# A nanobody against the ClpS core domain of Emiliania huxleyi

A helical leucine offers a hydrophobic foothold at this site on the Emiliania huxleyi adaptor protein ClpS core domain-containing protein. Beside it lie an aspartate, a second helix and a proline-containing loop. The binder was a 116-residue nanobody, numbered sequentially rather than by an antibody scheme. All structures and binding effects here are a model's predictions, presumably reasonable but never measured.

Target sequence: KFKLLLFNDTMNKREYVARILQQSVPGLTAADAYLIMQKAHKSGMAVVGVFELAEAYCDLLKAGGLIASVTEDE

Starting nanobody: EVQLVESGGGLVQAGGSLRLSCAASGSTSNIHVMGWYRQAPGKQRVVVASITIFGIIYYSNSVKGRFTISRDNAKNTVYLQMNSLKPEDTAVYYCWLVLNDGTPYWGQGTQVTVSS

Each variant was built on and compared with the parent, the best design at that point.

## CDR1 and CDR2 across the target's helices

What H32S and Y58H together produced was much weaker predicted binding. In the parent, binder H32 hydrogen-bonded to the backbone of target Q23 and lay against Q23 and P26, while binder Y58 rested on target D59. The variant could not be placed reliably on the target, and the loss could not be assigned to either substitution.

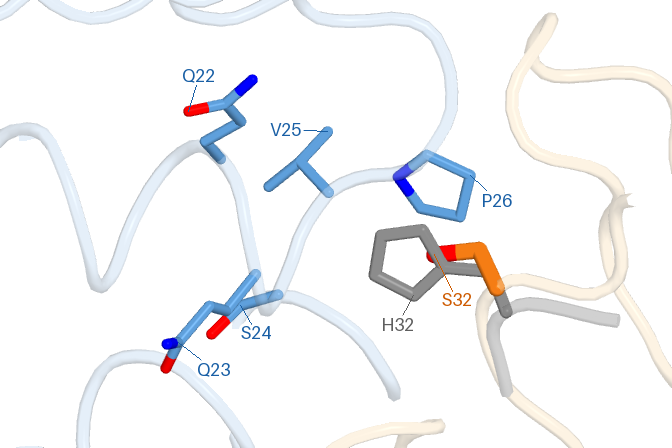
H32S beside target Q22 to P26, with the old side chain in gray, the new one in orange and target residues in blue. Throughout, dashed lines are the polar contacts of just the one model drawn; a bond that most other predictions lack is treated as absent in the text.

In the model, F54A appeared to compromise binding severely. The binder's phenylalanine had lain against target Q23, and with alanine no dependable binding geometry emerged. A methyl group was probably too small to replace the ring's broad contact.

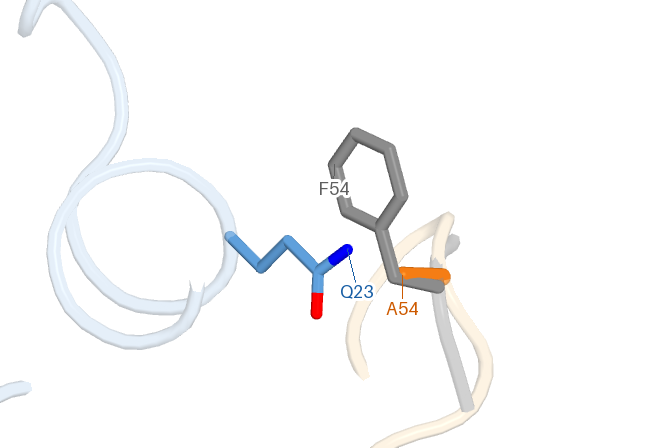
F54A near target Q23, with the variant laid onto the parent's pose.

The H32N, P104A variant lost much of its predicted affinity. The nanobody docked differently, with N32 hydrogen-bonding to target N12 in place of the histidine's bond to Q23. Binder P104 had only grazed target E52 and L53, and alanine found no consistent partner. Both variants lacking H32 had now fared badly, although each carried a second change.

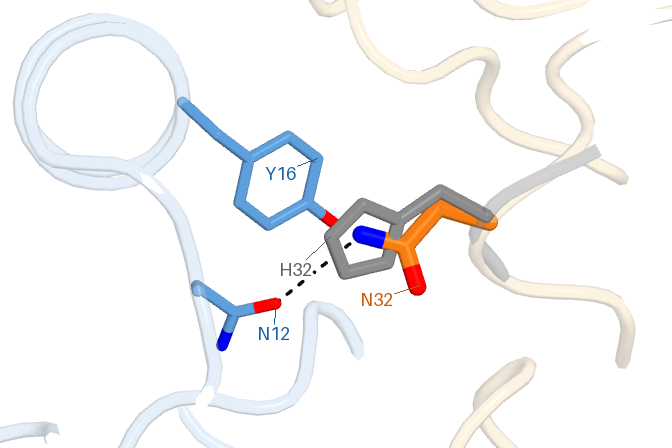
H32N with target N12 and Y16, with the parent laid onto the new pose.

What Y58D produced was far weaker modelled binding. The aspartate still touched target D59, but brought a negative charge next to another. Repulsion and the loss of the ring likely explained the shifted pose, in which binder H32 no longer packed against target Q23 and binder W106 left target L53.

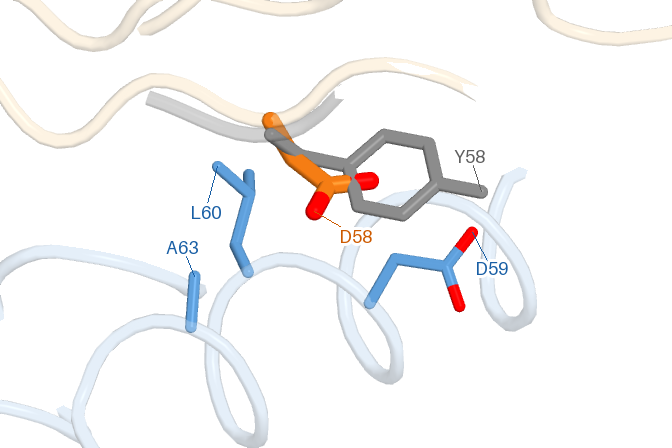
Y58D with target D59, L60 and A63.

F54Y combined with Y58F appeared to boost binding in the prediction, and this variant became the parent. Binder position 54 still lay against target Q23, and position 58 against target D59. Both stayed aromatic, one gaining a hydroxyl and the other losing one. The unchanged contacts did not explain the gain, and neither substitution could be credited alone.

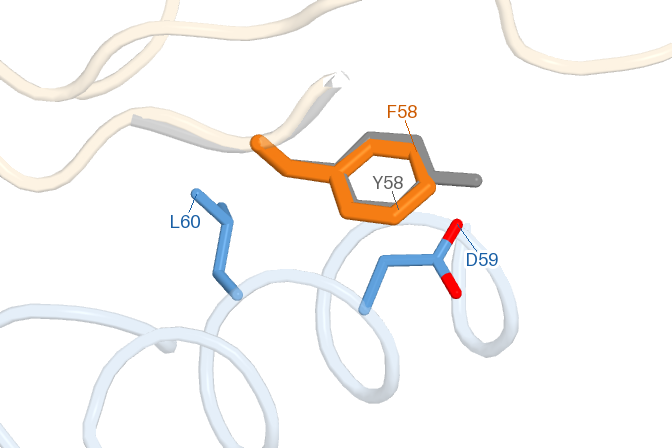
Y58F with target D59 and L60.

## Around the target's L60 and P26

The V33A, T52I variant suffered a large drop in predicted affinity. Binder V33 had touched target P26 and L60, and binder T52 also met L60. With one side chain shrunk and the other enlarged, the model found no convincing complex. Either change could have spoiled the fit around the leucine.

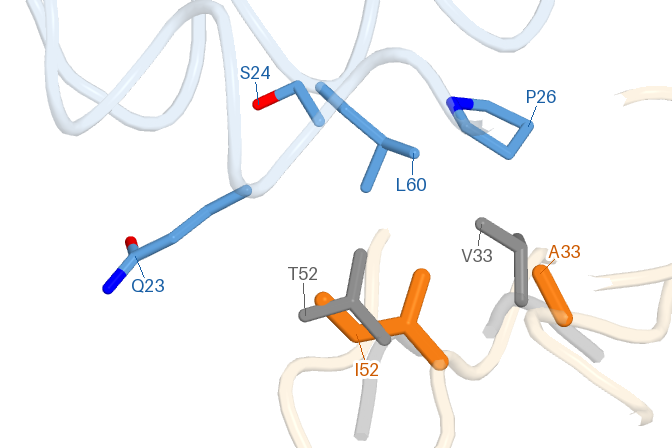
T52I and V33A with target Q23, S24, P26 and L60.

What V33P with G102S produced was weaker computed binding. The nanobody adopted another pose, with P33 against target G64 instead of P26 and L60. Binder G102 had skimmed target P26 and G27, whereas serine lay against target Y16 and R19 and made a backbone hydrogen bond to Q23. These new contacts apparently did not make up for the original arrangement.

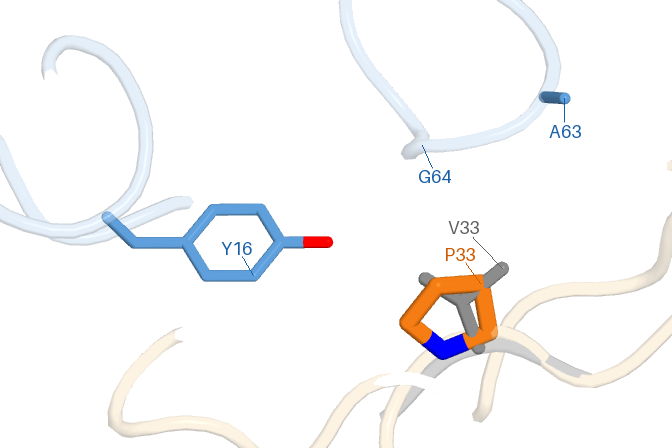
V33P with target Y16, A63 and G64, with the parent laid onto the new pose.

According to the model, I57S appeared to weaken binding. Both isoleucine and serine at this binder position only brushed target L60 and A63, so the contacts offered no explanation. A larger side chain may have helped support CDR2 itself.

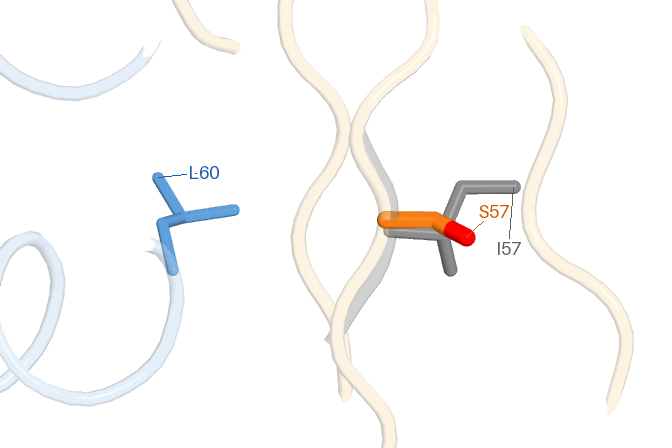
I57S near target L60.

The I57Y variant roughly kept its predicted affinity, and the parent was retained. The binder's new tyrosine stayed just as peripheral to target L60 and A63, while binder V33 lost its contact with L60. Bulk seemed tolerated here without adding anything.

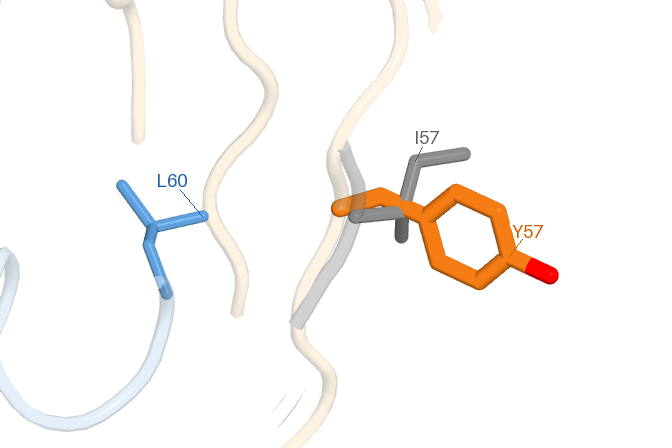
I57Y near target L60.

## The CDR3 tip and the CDR2 face

What G102L produced was much weaker predicted binding. The binder's glycine had sat at the fringe of target P26 and G27, and the leucine variant had no trustworthy docked structure. A branched, purely nonpolar side chain may have been hard to accommodate beside that loop's backbone.

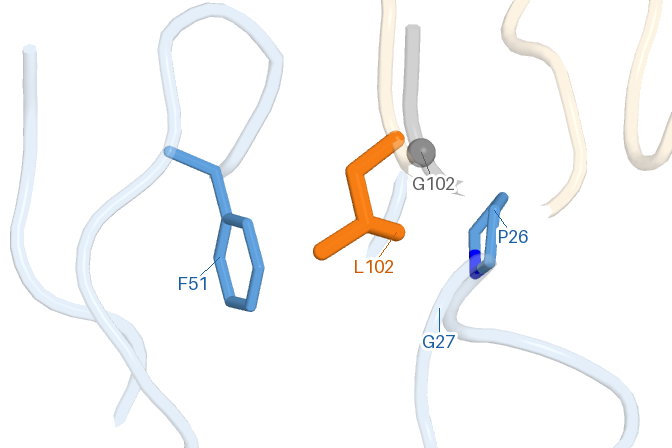
G102L near target P26, G27 and F51, with the variant laid onto the parent's pose.

In the calculations, Y54Q appeared to compromise binding. Binder Y54 had rested on target Q23, whereas glutamine met target M11 in a different pose. Together with F54A, this suggested that a flat aromatic ring helped hold CDR2 over Q23.

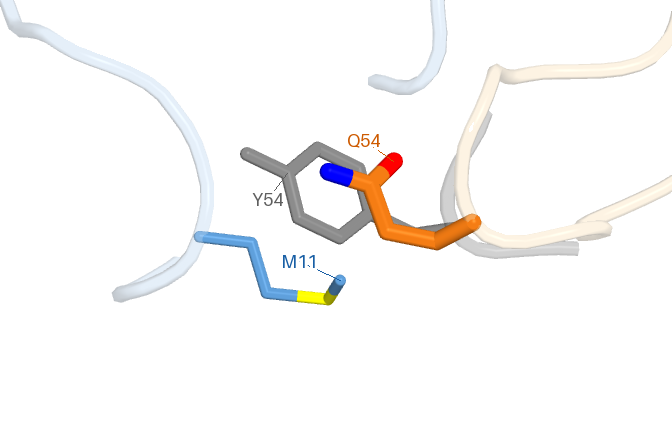
Y54Q with target M11, with the parent laid onto the new pose.

The S50Y variant gained predicted affinity and became the parent. The binder's serine had hardly reached target L60, but tyrosine lay across A56, D59 and L60, probably filling vacant space against that helix. Elsewhere, binder I56 picked up target I20 and S24, and binder V98 moved from target P26 to L53. Binder H32 stopped packing against target Q23, and binder W106 against L53.

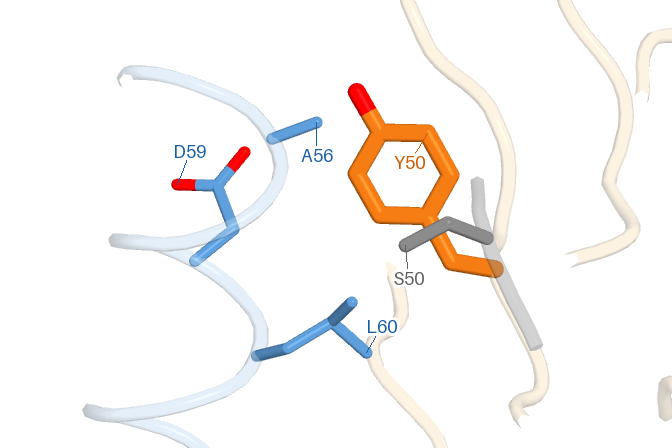
S50Y with target A56, D59 and L60.

What G102P produced was far weaker modelled binding. In this parent, binder G102 lay just within reach of target L53 and Y57. Proline settled against target F51 and Y57 and made a backbone hydrogen bond to Y57. Binder P104 gained target E52 and L53, V98 returned from L53 to P26, and binder I56 lost target S24. The added contacts did not account for the decline, which may have reflected proline's constraint on the CDR3 backbone.

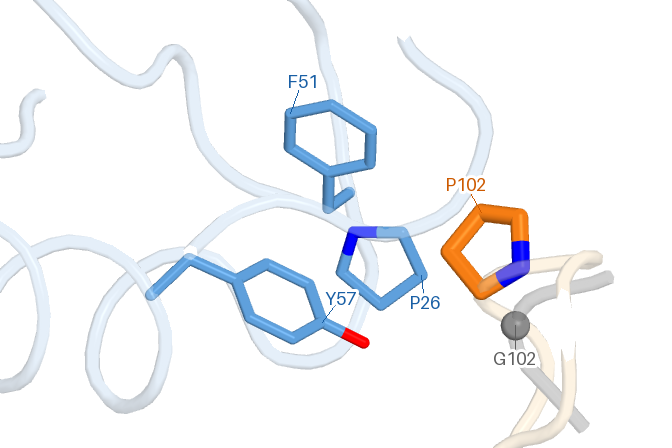
G102P with target P26, F51 and Y57.

In the model, Y50F appeared to be about neutral, and tyrosine was kept. The binder's phenylalanine retained target A56 and L60 but gave up D59. The ring on these nonpolar residues therefore seemed to matter more than the hydroxyl.

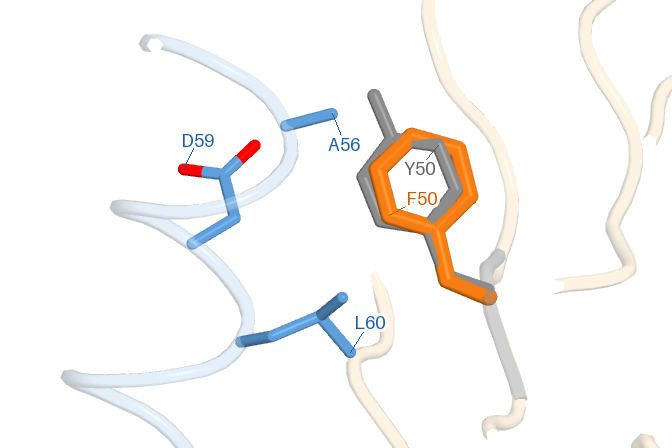
Y50F with target A56, D59 and L60.

The Y50W variant lost a great deal of predicted affinity. Where the binder's tyrosine had fitted against target A56, D59 and L60, tryptophan left the model without a reliable complex. The space probably suited one ring but not two fused rings.

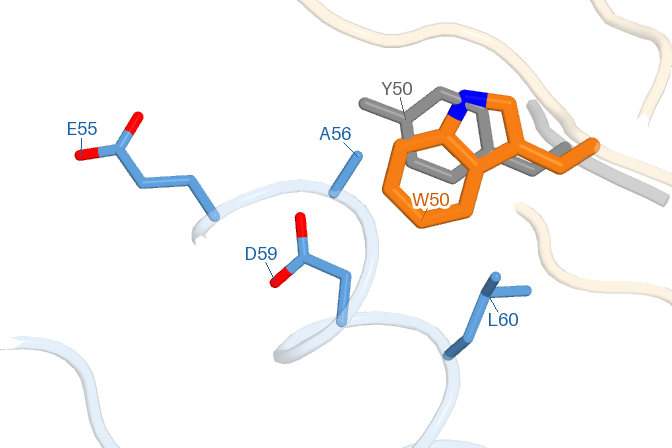
Y50W with target E55, A56, D59 and L60.

What G102Q produced was tighter predicted binding, and it was carried forward. Where the binder's glycine had scarcely met the target, glutamine lay against target F51 and Y57 and hydrogen-bonded to both Y57 and the backbone of P26. Its flexible chain and amide tip plausibly suited this mix of aromatic surface and polar groups. Leucine and proline lacked such a tip, and serine was shorter, although leucine and serine had been tried on an earlier parent, serine only alongside V33P.

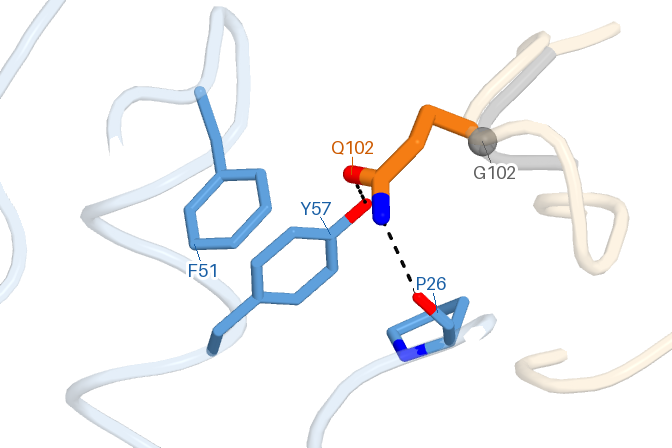
G102Q with target P26, F51 and Y57.

## The whole interface

The best design carried S50Y, F54Y, Y58F and G102Q. It was predicted to bind far better than the starting nanobody, with a confidently modelled interface.

Final nanobody: EVQLVESGGGLVQAGGSLRLSCAASGSTSNIHVMGWYRQAPGKQRVVVAYITIYGIIFYSNSVKGRFTISRDNAKNTVYLQMNSLKPEDTAVYYCWLVLNDQTPYWGQGTQVTVSS

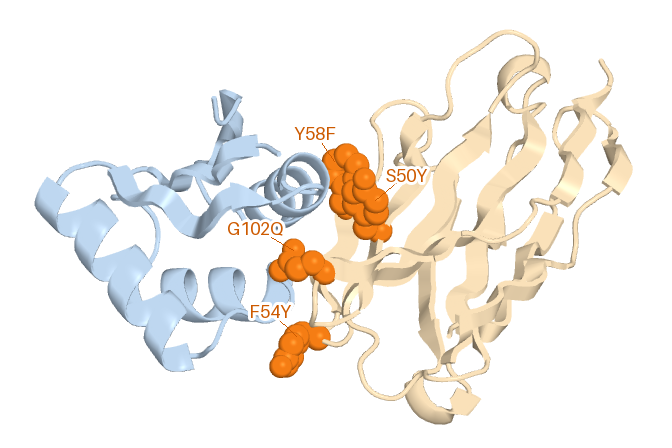
The final complex, with the target in pale blue, the binder in pale orange and side chains that differ from the start as orange spheres.

The predictions favored close packing around target L60, supplied by binder V33, Y50, T52 and I56. Binder position 50 did best with a single aromatic ring, and aromatics also suited position 54 over target Q23 and position 58 over target D59. Binder H32 and T52 hydrogen-bonded to the Q23 backbone. In CDR3, W96, V98 and P104 covered target L53, N100 paired backbone to backbone with target G27, and position 102 favored glutamine, which bridged target P26 and Y57.

The predictions disfavored a negative charge facing target D59 and, on the binder, alanine or glutamine at 54, tryptophan at 50, serine at 57, and leucine or proline at 102. They also favored leaving binder H32, V33 and T52 alone, though that evidence came only from paired substitutions.